Scientist: The target is a bacterial protein containing TPR repeats, possibly just one domain of it.

Target sequence: MLVKLSFAELMLTARPGDKNICRKIVRLTKGIENKKPVHAALLIYKARAMRGLGILYAARETLAGALRRRKALTEELIRTLRYERVLVYEELGKPKRARSELEKLCAEDPEYKDVAARLGL

Starting antibody Fv: VH: EVQLVQSGAEVKKPGESLKISCKGSGYTFTNYKLSWVRQMPGKGLEWMGFIDPGDLDPNYAPSFQGQVTISADKSISTAYLQWSSLKASDTAMYYCARPGVAGKKKGKGSWGQGTLVTVSS VL: DIQMTQSPSSLSASVGDRVTITCRASQSVLDFLAWYQQKPGKAPKLLIYAADILQSGVPSRFSGSGSGTDFTLTISSLQPEDFATYYCQQKFSPPLTFGQGTKVEIK

Backbone model:
């Protein structure tokens, strides 16, 4: 798990839009359990890779699955999963759902990432 | 503003029980995990565990498992740290903490003011 | 458990100096790393979260950098009020371990 996480982190940081890298990451993360923080982190990279490939419904389902098991997750991981879901909703053409999630994130931390800017604040 | 207000200092003898409190305000208490942190005299910070006040399910650091009880009463937005039998080595400052949120001038980050517990014969 | 190791354990510096404190995790914590300042007799104060995001109200002379396993807190021009102990904490996976602390003393 740790080797997979390091690889996904390094490669998507270096080549964020590279479809070959995205395909490798989706393959690398096939069948990942959803029990520990490391699994949730891998599912974030899986969803990012799926977005890079344009398979947006699969990305949404991946994030929904990760968010169903919050017990072991830190608030920072949960907030990251929710932010990734905003990006998926935007790309799916669901601006009302994206804005609803953004408003919740912004209410929790207006300085989190670019949530205020995305709301036009 | 997010505020965490802790119960007052305690002076106890070995073998006595103790329950200290941390009252949260300015946020939805059940939406965020709350941590307890120990600082022994002259020492660094030690994460003891957190509780999800939504389902009242604590997670302990291994060295604190079985040594303390973390609990919460969501009806009064209050978390607790409890000992059934104090030891002299429990002498420390105890902080409650919540994940950070942007707040201008109110609240001292996401930390309570601390509760000093002194256990001596 | 993820072990967090700070360097140095203590340092002395003059007002105006650039101070650098490092924090190393035993495994990747992504960017889920916080920095705290603690003055004697007071609760810790959050300075930096998510490795490099400055908390509101914290002076801009503080900055954070790093990801994965290696993280740095920098004070660009040390001020008298920066005398304190500094801690890193990983916020990726329980137990949410702290570094051992770095005491900064003003000469």

What is the site like?

Colleague: It is mostly helical, with a hydrophobic patch around P37, A41 and L77, and charged residues including K71, E75, E76 and D109. Target residues have no prefix, while the antibody's carry H: or L: for heavy or light, numbered sequentially along each chain. All structures and outcomes here are computed, with nothing measured in a lab.

Scientist: What do H:K33→R and H:A102→G do? The lysine hydrogen-bonds to L73's backbone and, through its own backbone, to E75. The alanine grazes D109 to E111.

Colleague: Computed binding goes up, and both changes are kept. The arginine bonds to the backbones of R70 and L73 and rests against E75, while the glycine makes little contact. Arginine's extra hydrogen-bond donors may help, but neither change is tested alone.

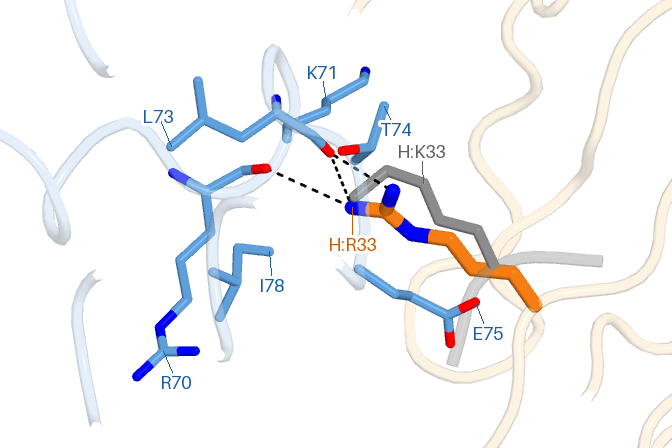
H:K33→R near R70, L73 and E75, with the old side chain gray, the new one orange and target residues blue. These views use one predicted model apiece and draw its polar contacts as dashes; the discussion ignores those that don't recur across predictions.

Scientist: And H:Y32→F with L:L96→W? The old residues just brush E75 and T74, respectively.

Colleague: That variant ranks far below the best design so far, with no reliable placement on the target. Tryptophan might crowd T74, though there are no trustworthy contacts to check.

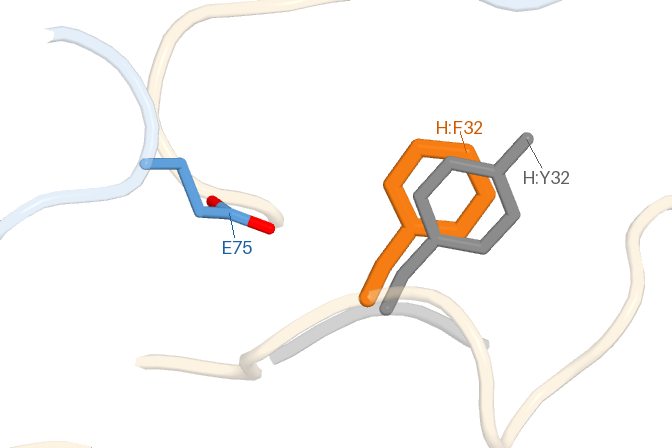
H:Y32→F beside E75, with the variant overlaid on the earlier design's pose.

Scientist: How about H:G103→M and L:F92→Y? The glycine skims D109 and P110, and the phenylalanine lies against P37, V38, A41 and L77.

Colleague: Computed binding drops sharply. Tyrosine adds hydrogen bonds to the P37 and V38 backbones, methionine hardly engages, and H:R33 loses its packing against E75. Burying a hydroxyl or losing a flexible glycine may cost more than the bonds return.

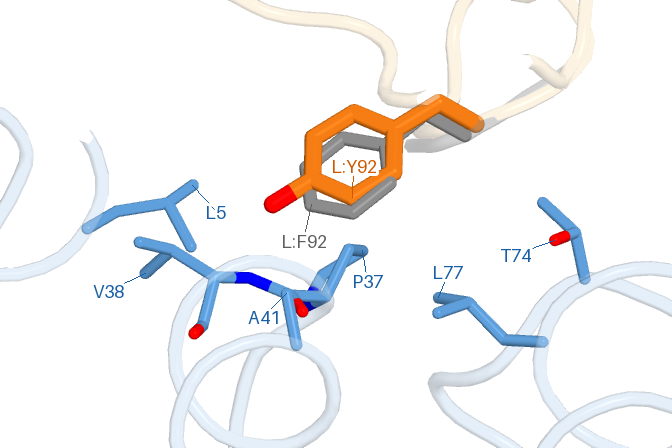
L:F92→Y among P37, V38, A41 and L77.

Scientist: Take H:R33→N, H:P99→L and L:Q27→S. The arginine holds R70, L73 and E75, the proline grazes E75, and the glutamine touches L2.

Colleague: The variant ranks much lower, and its pose is uncertain. Asparagine may be too short to replace arginine, but any of the three could be responsible.

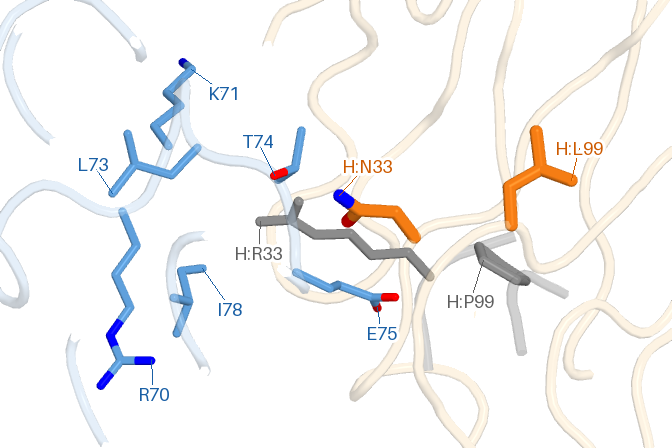
H:R33→N and H:P99→L near R70, L73 and E75.

Scientist: L:L30 sits against the target's L5. What does L:L30→N do alone?

Colleague: It sends computed binding far down. Asparagine hydrogen-bonds to Y45, but the L5 packing disappears, as does the bond from L:S28 to E9. This spot seems to prefer a hydrophobic side chain.

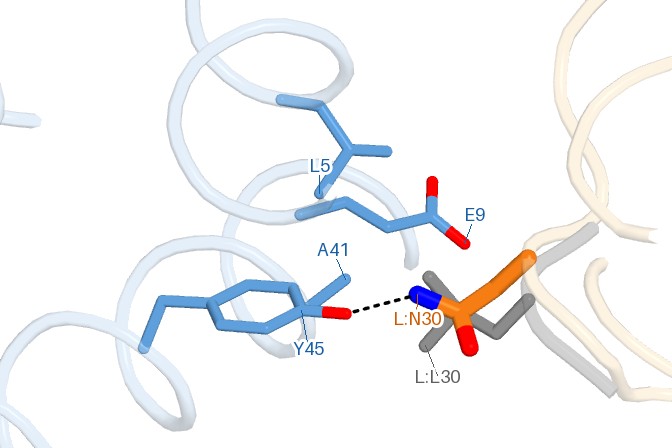
L:L30→N with the target's L5, E9 and Y45.

Scientist: What about H:Y32→D, H:R33→Q and L:S28→Q? The tyrosine brushes E75, the arginine spans R70 and L73, and the serine bonds to E9.

Colleague: They rank far lower. Aspartate puts a negative charge near E75, H:Q33 reaches L73 but not R70, and L:Q28 trades the E9 bond for contact with L5. Repulsion and lost hydrogen bonds plausibly add up.

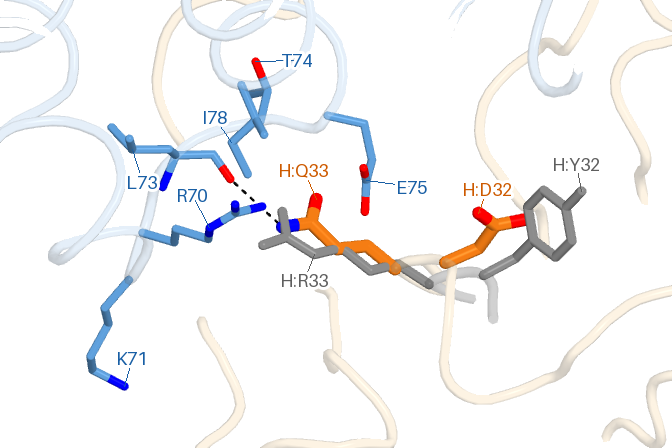
H:R33→Q and H:Y32→D around R70, L73 and E75.

Scientist: And H:D57→L with L:Y49→L? The aspartate forms a salt bridge with K71, while the framework tyrosine touches and hydrogen-bonds to D109.

Colleague: Computed binding goes down. Neither leucine keeps a steady contact, probably because these charged target residues need polar partners.

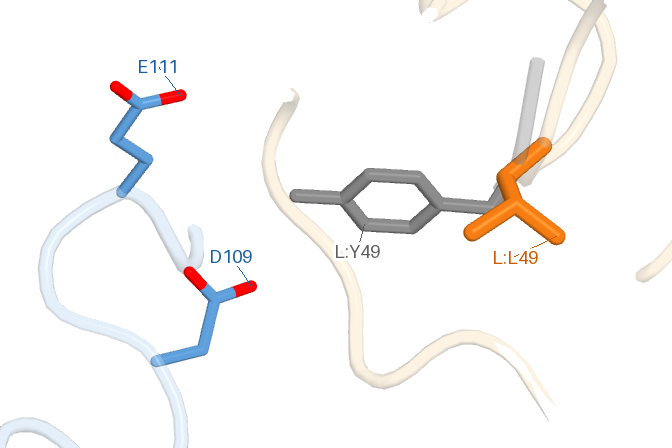
L:Y49→L near D109 and E111.

Scientist: Consider H:R33→T, H:V101→R and L:S28→Y. These replace the arginine at R70 and L73, a valine against E108, and the serine at E9.

Colleague: The ranking falls steeply, and no dependable pose emerges. An arginine near E108 might seem complementary, but removing two hydrogen-bonding residues could outweigh that.

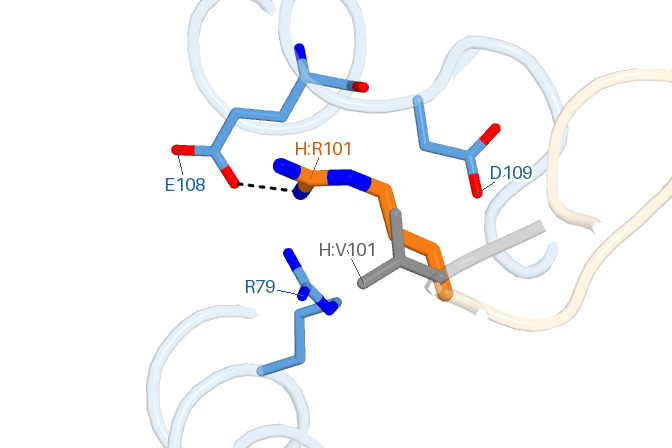
H:V101→R beside R79, E108 and D109.

Scientist: What happens with H:R33→Q, H:G102→K and L:F32→R? Besides that same arginine, they replace a glycine skimming E108 and D109 and a phenylalanine against E76 and L77.

Colleague: This ranks far lower, and the complex cannot be placed with confidence. Two long, charged side chains may be hard to accommodate, but that is conjecture.

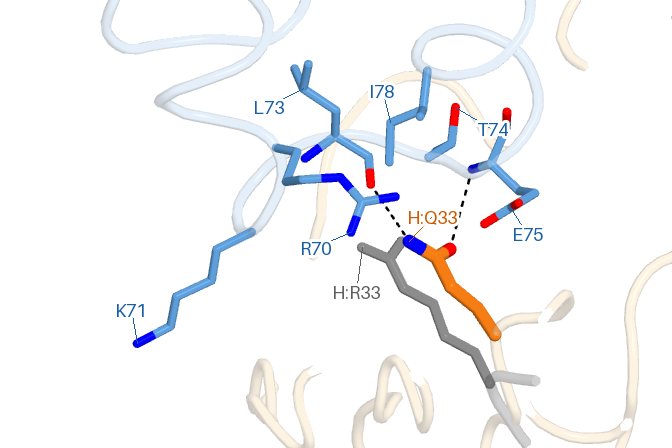
H:R33→Q near R70, L73 and E75.

Scientist: And L:Q27→M with L:F92→E? The glutamine touches L2, and the phenylalanine covers the hydrophobic patch.

Colleague: Computed binding goes down a long way, leaving the pose in doubt. A charge would probably suit that patch poorly, though the methionine may contribute.

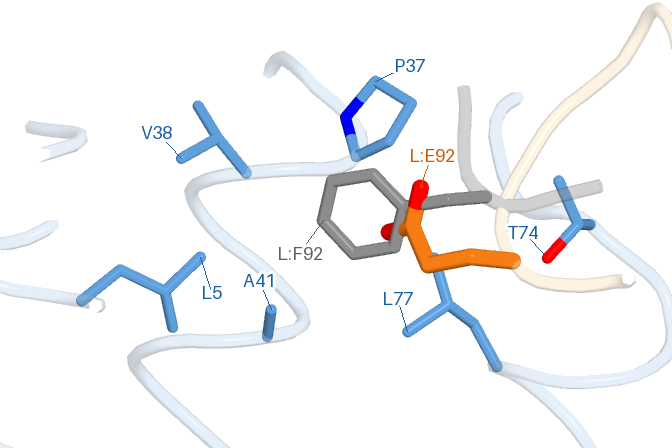
L:F92→E with P37, V38, A41 and L77.

Scientist: What about L:F92→G alone, at the same patch?

Colleague: It ranks much lower. Glycine only grazes P37, T74 and L77, and L:Y49 loses its bond to D109. This single change suggests that the ring's packing is a major support.

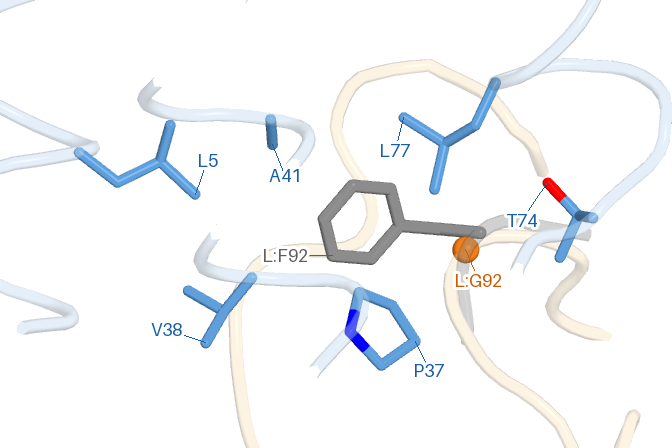
L:F92→G near P37, T74 and L77.

Scientist: In the third heavy-chain loop, how do H:P99→S, H:G100→S and H:K108→G fare? The proline brushes E75, and the others have no consistent contact.

Colleague: Computed binding rises, so all three join the best design so far. H:S99 hydrogen-bonds to E75, H:S100 lightly touches E76 and R79, and H:G108 still has no steady partner. Small hydroxyl groups seem to suit this acidic stretch, although the credit cannot be divided.

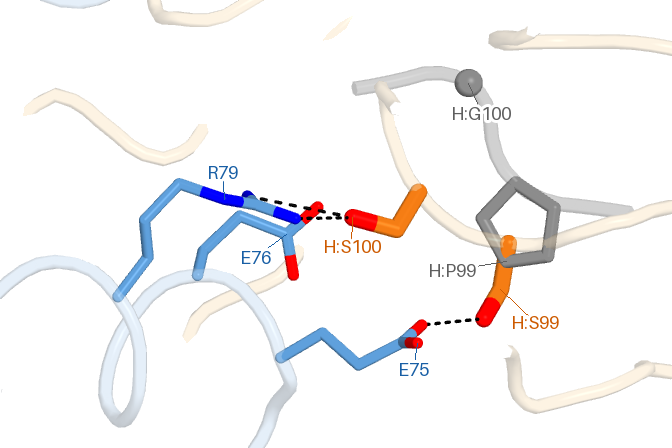
H:P99→S and H:G100→S beside E75, E76 and R79.

Scientist: And L:F32→V, where the ring lies against E76 and L77?

Colleague: It ranks higher and is carried forward. Valine keeps only the E76 contact, but H:D52 gains a salt bridge to K71, H:V101 meets E75, and H:R33 moves a bond from R70's backbone to K71's. The smaller residue may let the heavy chain settle more favorably.

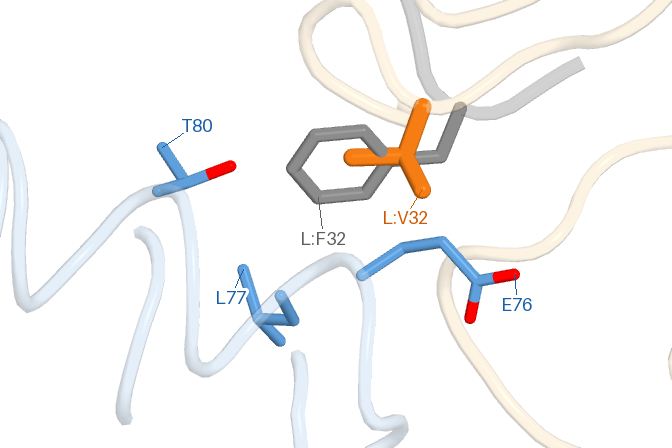
L:F32→V with E76, L77 and T80.

Scientist: L:S93 rests on P37. What does L:S93→T do?

Colleague: Computed binding goes down. Threonine still touches P37, but H:R33 loses its E75 packing and sits near the like-charged K71. The added methyl may shift the fit, though the local contacts don't explain how.

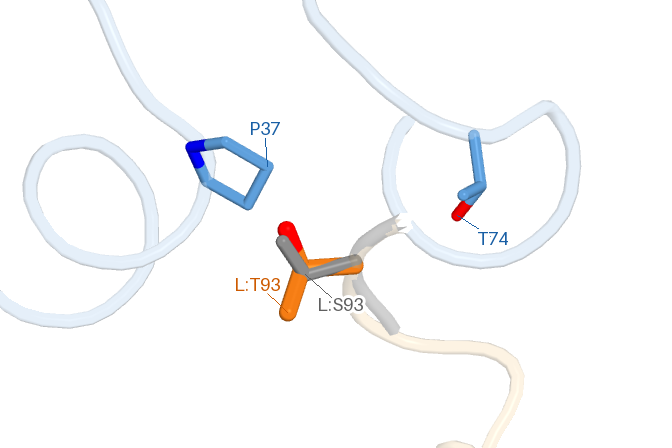
L:S93→T near P37 and T74.

Scientist: How about H:S100→D and H:G102→D? The serine now hydrogen-bonds to E76, and the glycine skims R79, E108 and D109.

Colleague: The ranking is about level, so neither is kept. H:D100 forms a salt bridge with R79 but lies near E76, and H:D102 presses against E108. Attraction and repulsion may cancel.

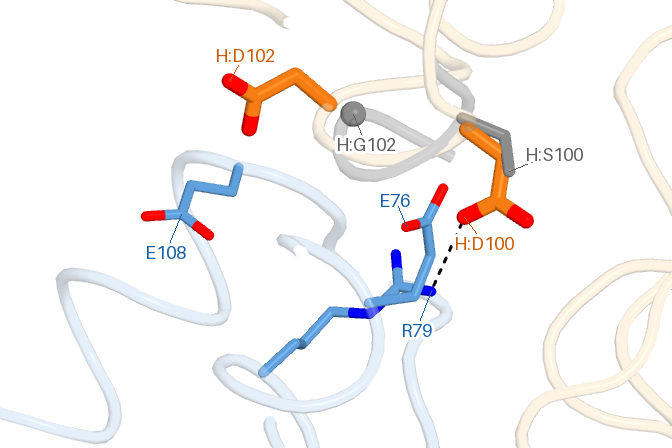
H:S100→D and H:G102→D among E76, R79 and E108.

Scientist: And H:G102→L, L:S28→T and L:I53→Y? The glycine has those same faint contacts, the serine meets L5 and E9, and the isoleucine lies against E111 and Y112.

Colleague: Computed binding falls heavily. Threonine preserves the serine's contacts, leucine meets D109, and tyrosine sits against K113. L:Y49 swaps its D109 bond for bonds to nearby backbone, and H:V101 loses E75 and E76. The added bulk may pull the antibody off that acidic pair.

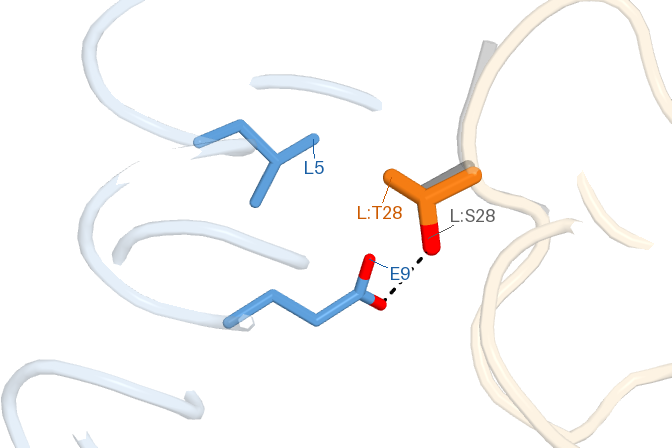
L:S28→T beside the target's L5 and E9.

Scientist: What of H:Y32→H with H:K105→G? The tyrosine grazes E75, and the lysine has no regular partner.

Colleague: Computed binding is essentially unchanged, and the best design so far stays. Histidine adds a hydrogen bond to E75, while glycine remains unengaged. The new bond may merely replace one with water.

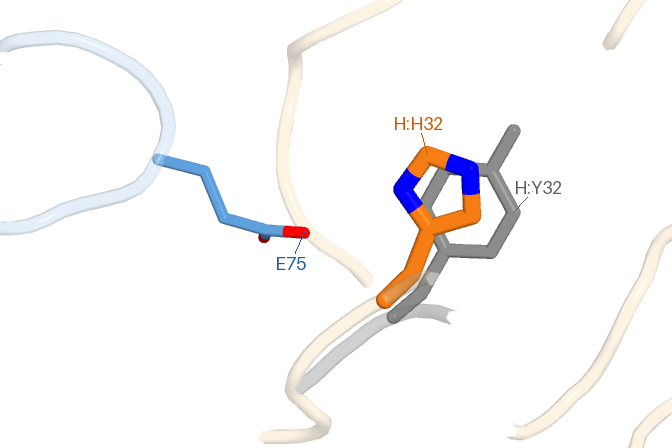
H:Y32→H next to E75.

Scientist: Which design is best overall?

Colleague: The one carrying H:K33→R, H:P99→S, H:G100→S, H:A102→G, H:K108→G and L:F32→V. It ranks far above the start, with a confidently predicted interface.

Final sequence: VH: EVQLVQSGAEVKKPGESLKISCKGSGYTFTNYRLSWVRQMPGKGLEWMGFIDPGDLDPNYAPSFQGQVTISADKSISTAYLQWSSLKASDTAMYYCARSSVGGKKKGGGSWGQGTLVTVSS VL: DIQMTQSPSSLSASVGDRVTITCRASQSVLDVLAWYQQKPGKAPKLLIYAADILQSGVPSRFSGSGSGTDFTLTISSLQPEDFATYYCQQKFSPPLTFGQGTKVEIK

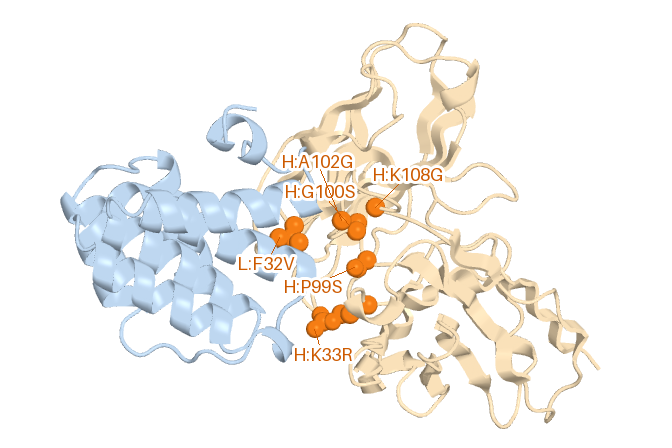
The whole final complex, with the target pale blue, the binder pale orange and side chains that differ from the start as orange spheres.

Scientist: So what does this target want from a binder?

Colleague: On the light chain, the predictions favor hydrophobic packing from L:F92 on P37, V38, A41 and L77, with L:L30 nearby. They also prefer valine to phenylalanine at L:32, and serine to threonine at L:93. Single changes support all four.

The other preferences rest on combined changes and modelled contacts. They favor H:R33 donating hydrogen bonds to the backbone around L73, aspartates at H:52, H:55 and H:57 around K71, and serines at H:99 and H:100 facing E75 and E76, with H:V101 packed alongside. L:K91 pairs with E76, while the hydroxyls of L:S28 and L:Y49 suit E9 and D109.

The predictions argue against polar replacements at L:30 or L:92, leucines in place of polar contacts, and probably extra bulk near D109 to K113. An added hydrogen bond is not enough to raise computed binding when it costs established packing.